Mutating a nanobody against a chalcone isomerase domain

Our target is a chalcone isomerase domain-containing protein from Pseudoalteromonas: MYKRQGNYSAGTHPIKFKLTYLRDFEAKEIVKATNEQWEHLGKKGLADKYDSKLLSIWPDIKKGDSLTLITNEQGMSTFYHNDEKIGEINEPQFSSDFLAIWLDKKTSEPKLRKQLLGN

Our starting nanobody, numbered sequentially along its chain, is: DVQLVESGGGSVQAGGSLRLSCAASGKTSSLLIMGWFRQAPGKEREGVAAGIRYGGGTYYADSVKGRFTVSLDNAENTVYLQMNSLKPEDTALYYCAAADSIEIIEDGIFEWDYWGQGTQVTVSS

Co-folded model of the target and the binder:
Amino acid sequence: MYKRQGNYSAGTHPIKFKLTYLRDFEAKEIVKATNEQWEHLGKKGLADKYDSKLLSIWPDIKKGDSLTLITNEQGMSTFYHNDEKIGEINEPQFSSDFLAIWLDKKTSEPKLRKQLLGN
Amino acid sequence: DVQLVESGGGSVQAGGSLRLSCAASGKTSSLLIMGWFRQAPGKEREGVAAGIRYGGGTYYADSVKGRFTVSLDNAENTVYLQMNSLKPEDTALYYCAAADSIEIIEDGIFEWDYWGQGTQVTVSS
């Protein structure tokens, strides 16, 4: 079996992914940033597919808030704002596309390397 | 729970190569990240390399970049560290680590969930 290098896909579930913000953001800003990262990764059409769902789920963020994604065994996504459930996305591909923003080989997130390795 | 068991350590002359393996057992289906740390005598533990499972990125400390390669066998729940062009400075106890959750904080430190017992690598000049 041939396995494609450098393209992240969530190959196991459940997954917990928590992002803690250090400044205020409007929900529209977070959706815009998400779409920009999907464009960077060459993932087309995701804005059309997910924007209205994300805007309905994601609140405006205050400094110190977290947004957490937890997937179930089937790969379906639940979001939490701090500890409060705020919505679900029942598309198994969503978690792979969303997590790729940070986990794909093509991401350019130097903070992840520093956080993982301490350097 | 997850248990990590390292193997492949040993003694080698400077310029040589070693390959470390770390096999995970237990509730491994949720593991997302596996990696390698090392601790030399009198020093703090430092990160060496990490890999994201299922086609994710690989990450390296600057001191080993170009010489070490991390790779993952997702079917065997195993992470490898291929160490080439070894130097006496690479002498350390090498630990496998793994995590089943990811937490990103703009200025925070990532916390690894599971740790192995370590395997010794000794590089003589």
């Amino acid at each position: 079996m041939y396995k494609r290098q450098g393209n992240y896909s969530a190959g196991t579930h459940p997954i917990k992914f928590k992002l803690t913000y250090l400044r205020d953001f409007e929900a529209k800003e977070i959706v815009k940033a998400t779409n920009e990262q999907w464009e960077h990764l060459g993932k087309k059409g995701l804005a059309d597919k997910y924007d209205s769902k994300l805007l309905s789920i994601w609140p405006d963020i205050k400094k110190g808030d977290s947004l957490t994604l937890i997937t179930n065994e089937q790969g379906m996504s639940t979001f939490y704002h701090n500890d409060e459930k705020i919505g679900e996305i029942n598309e198994p591909q969503f978690s792979s596309d969303f997590l790729a923003i940070w986990l794909d080989k093509k991401t350019s997130e130097p903070k992840l390397r520093k956080q993982l390795l301490g350097n | 729970d997850v248990q990590l068991v390292e193997s492949g350590g040993g003694s080698v002359q400077a310029g040589g190569s070693l390959r470390l393996s770390c096999a995970a057992s237990g509730k491994t289906s949720s593991l997302l990240i596996m990696g390698w740390f090392r601790q030399a005598p009198g020093k703090e533990r430092e990160g060496v390399a990490a890999g994201i499972r299922y086609g994710g990125g690989t990450y390296y400390a600057d001191s080993v970049k170009g010489r070490f390669t991390v790779s993952l066998d997702n079917a065997e729940n195993t992470v490898y560290l291929q160490m080439n062009s070894l130097k006496p400075e690479d002498t350390a106890l090498y630990y496998c680590a793994a995590a089943d959750s990811i937490e990103i904080i703009e200025d925070g430190i990532f916390e690894w969930d599971y740790w192995g017992q370590g395997t010794q690598v000794t590089v003589s000049s």

Every structure and every effect on binding here comes from computation, not experiment.

We begin with Gly56→Phe and Ile105→Leu in the binder. Gly56 grazes target Tyr8, Leu103 and Lys105, while Ile105 rests on target Thr20 and hydrogen-bonds through its backbone to Gln115. The predicted verdict: destabilizing for binding. No reliable bound structure emerges, so contacts cannot tell us why.

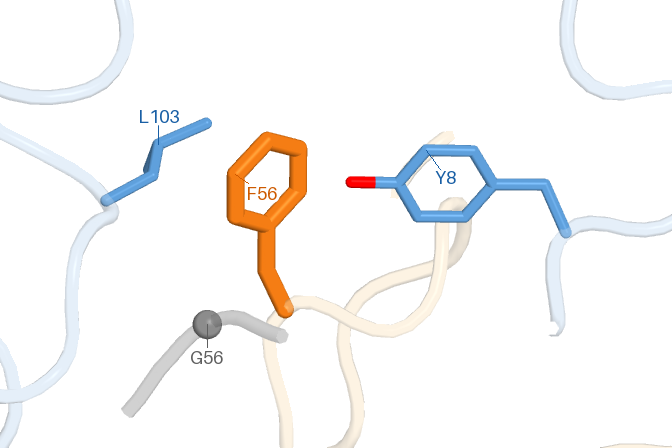
Gly56→Phe beside target Tyr8 and Leu103, with the old residue gray, the new orange and the target blue. In every panel, a dashed line is a polar contact in that particular model; the description keeps to bonds found in a majority of the models.

Back at the starting sequence, we try Ser29→Leu, Tyr54→Phe, Ile104→Val and Ile109→Val. Ser29 and Tyr54 meet target Thr12, Ile104 nestles against target Phe17, Leu19 and Trp102, and Ile109 brushes target Gln115. This binder is predicted to stick worse than the parent sequence, our best so far. Its placement is uncertain, though shortening Ile104 could cost hydrophobic packing.

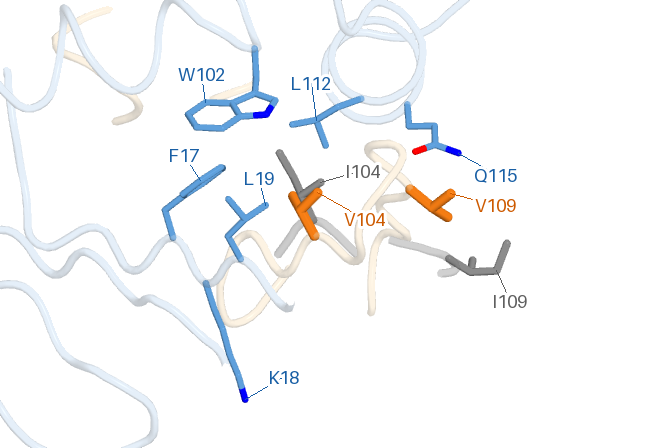
Ile104→Val and Ile109→Val with target Phe17, Leu19, Trp102 and Gln115.

Next come Ser101→Ala and Glu106→Leu in CDR3, where Ser101 skims target Lys16 and Glu106 lies against target Leu22. The pair appears inconsequential for predicted binding, so the parent sequence stays. Ala101 settles on target Lys16 and Leu106 adds target Lys111, but Ile105 leaves target Thr20, perhaps cancelling those gains.

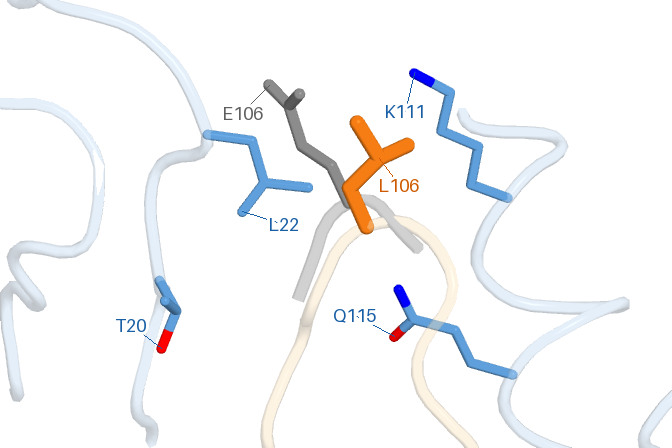
Glu106→Leu with target Thr20, Leu22 and Lys111.

Now consider Gly57→Pro, Tyr59→Asp, Ser101→Gly and Phe110→Leu. Gly57 shares a backbone hydrogen bond with target Leu103, and Ser101 sits near target Lys16. Tyr59 covers the target helix at Leu112, Arg113 and Leu116, and Phe110 covers it at Gln115 and Leu116. Predicted affinity moves sharply downward. With four mutations and no trustworthy structure, we cannot apportion blame.

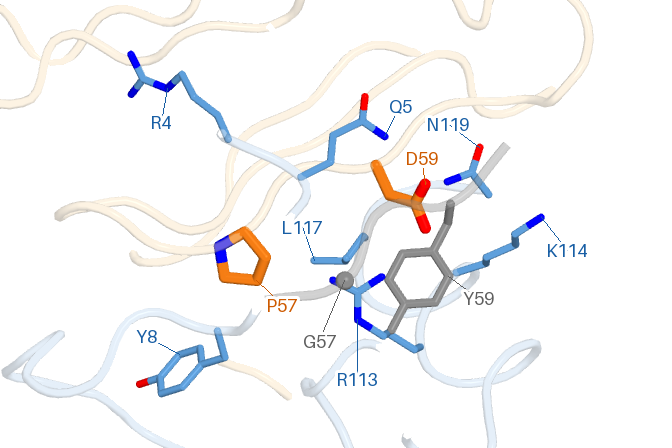
Tyr59→Asp and Gly57→Pro with target Tyr8, Arg113 and Leu117.

Take Tyr59→Asp by itself, replacing the ring on that helix. When it is modeled, the complex is greatly destabilized and has no dependable arrangement. So this mutation alone suffices for a large loss, probably because a short, charged side chain is a poor cover for leucines.

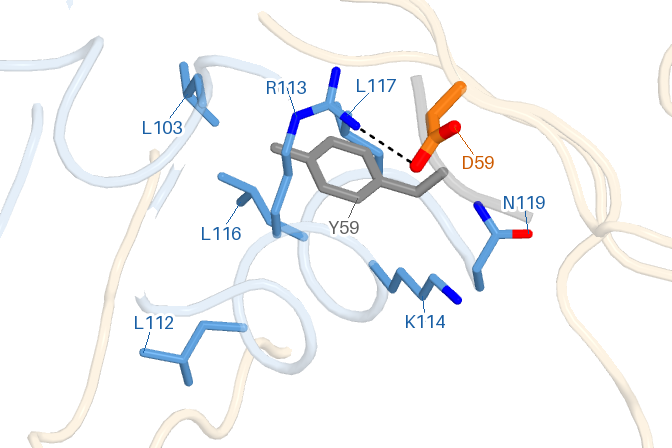
Tyr59→Asp with target Leu112, Arg113 and Leu116.

The next variant is Gly57→Asn, at the CDR2 glycine bonded to target Leu103. Its predicted grip is tighter than before, and it becomes the parent sequence. Asn57 hydrogen-bonds to the backbone of target Leu103 and leans on Lys105, while binder Tyr54 gains target Ile15, Leu99 and Leu103. That added packing plausibly outweighs contacts lost by binder Ser29 and Ile52.

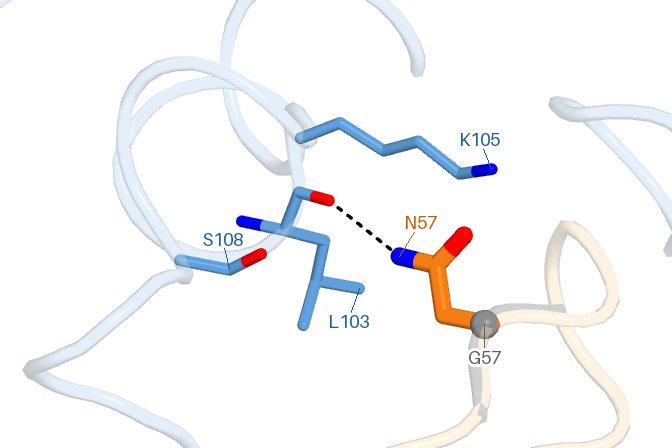
Gly57→Asn with target Leu103, Lys105 and Ser108, the old binder overlaid on the new pose.

We turn to Tyr54→Ile and Gly108→Asp. Tyr54 now spans the target's Gly11 to His13 loop and those three hydrophobic residues, while Gly108 just reaches target Gln115. The computed verdict: strongly destabilizing. No convincing structure results, and either mutation could be responsible.

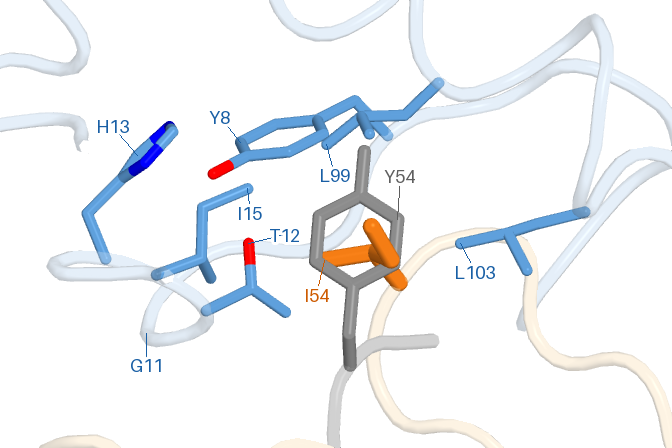
Tyr54→Ile with target Thr12, Ile15, Leu99 and Leu103.

What about Gly55→Asn with Phe110→Val? Gly55 bonds backbone to backbone with target Ser9, and Phe110 lies over target Gln115 and Leu116. This binder is predicted to stick far better than the parent sequence, so we keep both. Asn55 bonds to the backbone of target Leu103, Val110 retains the phenylalanine's contacts, and Tyr54 gains a backbone bond to target Thr12, although Tyr59 slips off target Leu112. Better anchoring of CDR2 may be the reason, but neither mutation is tested alone.

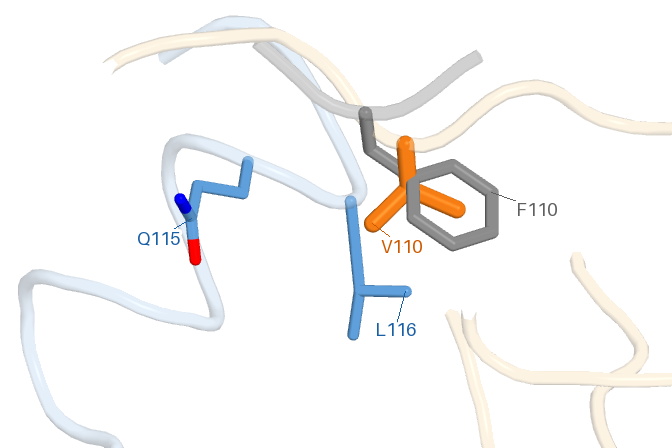
Phe110→Val with target Gln115 and Leu116.

Then we have Leu32→Gln and Ser101→Ala, at residues touching target Ile15 and Lys16 respectively. The pair appears beneficial to predicted binding and is carried forward. Both new residues keep the same partners. Elsewhere, Tyr59 regains target Leu112 and Glu106 loses target Leu22, so the contacts offer no clear explanation.

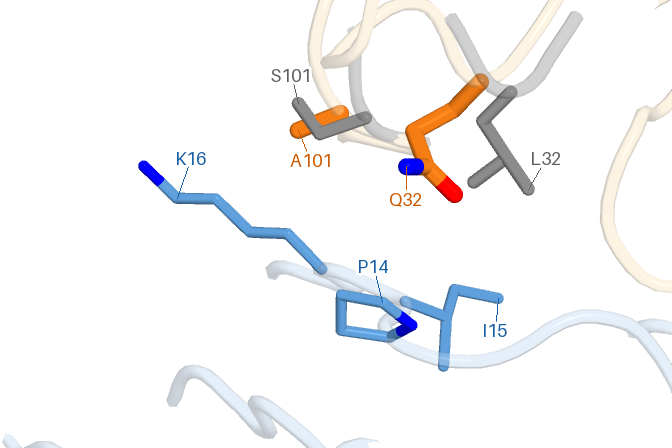
Leu32→Gln and Ser101→Ala with target Pro14, Ile15 and Lys16.

Now for Tyr59→Ile. Here the tyrosine hydrogen-bonds to target Ser108 and also covers Glu109, Leu112, Arg113 and Leu116. Predicted affinity moves downward, and tyrosine stays. Of those target residues, isoleucine keeps only Leu112 and Arg113. Being hydrophobic is apparently not enough, and the ring's reach and hydroxyl probably matter too.

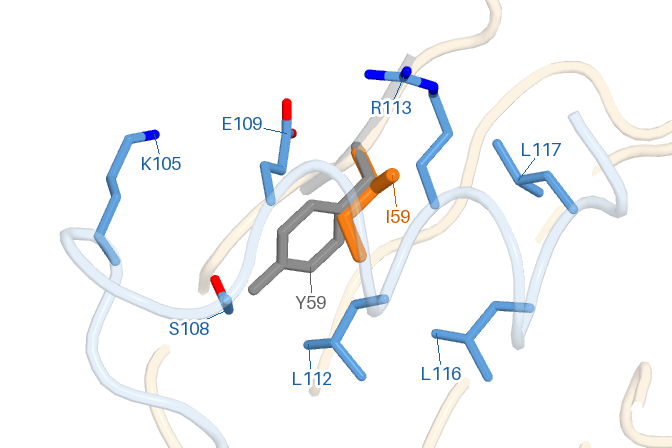
Tyr59→Ile with target Ser108, Glu109, Leu112, Arg113 and Leu116.

Another variant combines Ile33→Val, Tyr54→Ser, Ile105→Val and Glu106→Ile. Ile33 grazes target Leu116, and Tyr54 covers target Gly11, Ile15, Leu99 and Leu103. Ile105 meets target Leu22, and Glu106 lies against target Tyr21 and Phe25. When these mutations are modeled, the complex is stabilized, and all four join the parent sequence.

Val33 stays peripheral, and Ser54 keeps target Ile15 and the backbone bond to Thr12. Val105 adds target Thr20 and a backbone bond to Gln115, while Ile106 sits against target Tyr21 and Trp102. Binder Gln32 and Glu103 gain hydrogen bonds as Asn55 and Asn57 lose theirs. Isoleucine may suit those aromatic neighbors better than glutamate does, but no single mutation can take the credit.

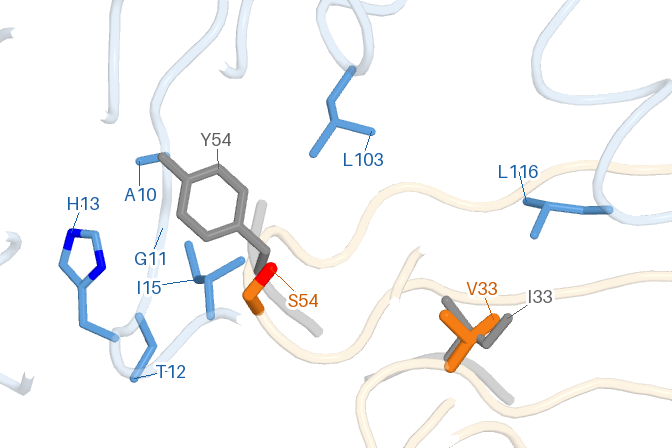
Tyr54→Ser and Ile33→Val with target Thr12, Ile15, Leu103 and Leu116.

From there we try Gln32→Gly, Ile52→Thr, Tyr59→Arg and Glu103→Asp. Gln32 holds target Ile15 and Lys16, Ile52 brushes target Leu103 and Leu112, Tyr59 covers the helix, and Glu103 engages target Lys18 and Thr20. The predicted grip is far looser than before, with no reliable placement. Arginine near target Arg113 might be repelled, and the shortened side chains might lose contacts.

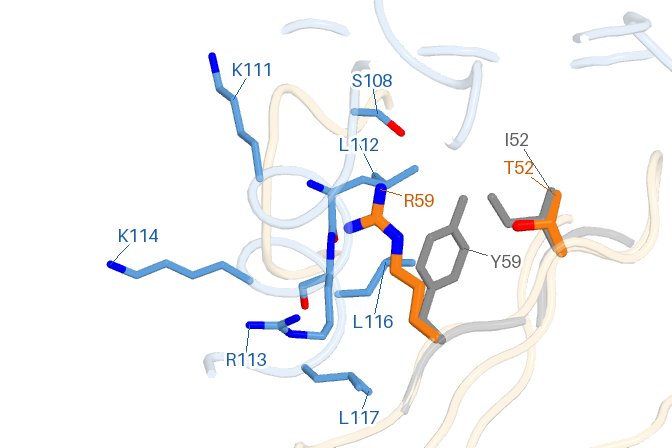
Tyr59→Arg and Ile52→Thr overlaid on the earlier pose, with target Leu112, Arg113 and Leu116.

Next are Ile102→Asp and Ile109→Leu. Ile102 pairs its backbone with target Lys16 and Lys18 and presses on Phe17 and Leu103, whereas Ile109 skims target Lys114 and Gln115. The pair appears highly detrimental to predicted binding. We have no dependable structure, but burying a charge against hydrophobic residues is a likely cause.

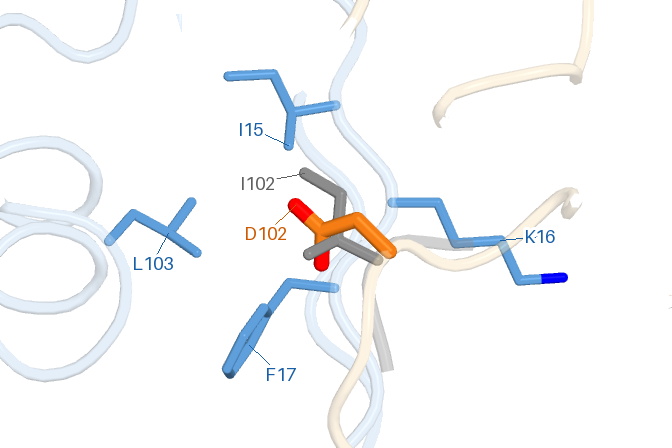
Ile102→Asp overlaid on the earlier pose, with target Lys16, Phe17 and Leu103.

Consider Tyr59→Trp with Trp112→Asp. Both original rings touch target Leu116, and Trp112 also hydrogen-bonds to its backbone. This binder is expected to stick far worse than the parent sequence, and it cannot be placed reliably. Crowding at position 59, uncovering target Leu116, or both could be at work.

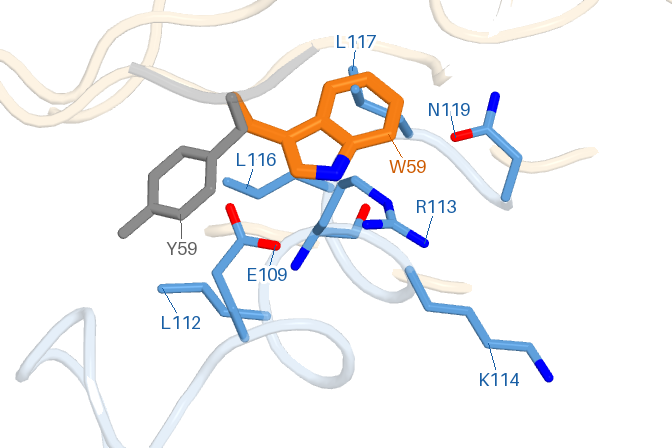
Tyr59→Trp overlaid on the earlier pose, with target Leu112, Arg113 and Leu116.

Now take Ser54→Tyr, Asn55→Gly, Asn57→Arg and Val105→Ile. Ser54 contacts target Thr12 and Ile15, both asparagines lightly touch target Leu103, and Val105 meets target Thr20, Leu22 and Gln115. The set appears detrimental to predicted binding and is left behind. Tyr54 recovers target Leu99 and Leu103, and Arg57 bonds to the latter's backbone. However, position 54 loses its bond to target Thr12, Thr58 its bond to target Lys105, and position 105 its packing against target Thr20. Those losses may outweigh the gains.

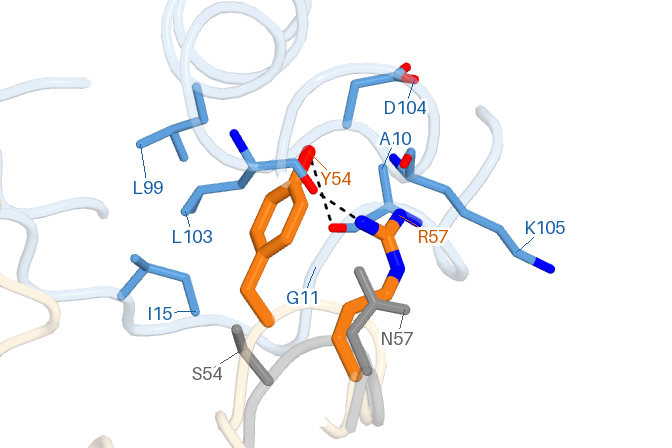
Ser54→Tyr and Asn57→Arg with target Ile15, Leu99, Leu103 and Lys105.

Our best design therefore carries Leu32→Gln, Ile33→Val, Tyr54→Ser, Gly55→Asn, Gly57→Asn, Ser101→Ala, Ile105→Val, Glu106→Ile and Phe110→Val. It is predicted to bind far better than the start, with a confidently modeled interface, and it reads: DVQLVESGGGSVQAGGSLRLSCAASGKTSSLQVMGWFRQAPGKEREGVAAGIRSNGNTYYADSVKGRFTVSLDNAENTVYLQMNSLKPEDTALYYCAAADAIEIVIDGIVEWDYWGQGTQVTVSS

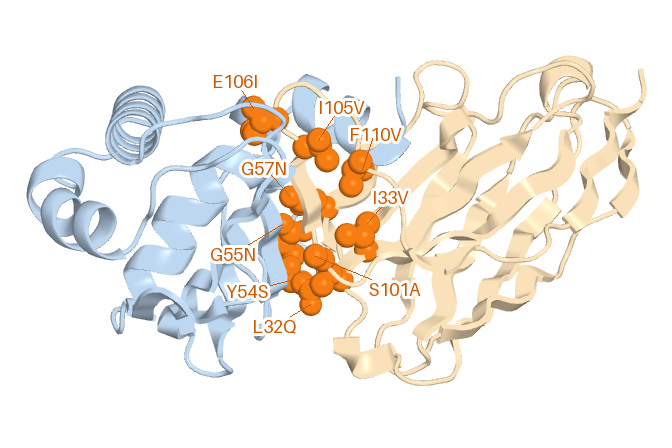
The whole final complex, target pale blue and binder pale orange, with side chains that differ from the start as orange spheres.

So what does this target want? The predictions favor a CDR3 whose backbone pairs with the target strand from Lys16 to Thr20, and whose side chains are largely hydrophobic. Binder Ile102, Ile104 and Ile106 together cover target Phe17, Leu19, Tyr21, Trp102 and Leu103. Alongside them, binder Gln32 and Glu103 supply hydrogen bonds, and Asp107 forms a salt bridge with target Arg23.

Against the target helix, the predictions favor tyrosine at binder position 59, where both aspartate and isoleucine fall short on their own, with binder Trp112 beside target Leu116. Bulk seems dispensable at binder positions 54 and 110, where serine and valine serve, though that evidence comes from combined mutations. Above all, the predictions argue against replacing Tyr59 and, more tentatively, against putting charge where binder Ile102 and Trp112 meet hydrophobic surface.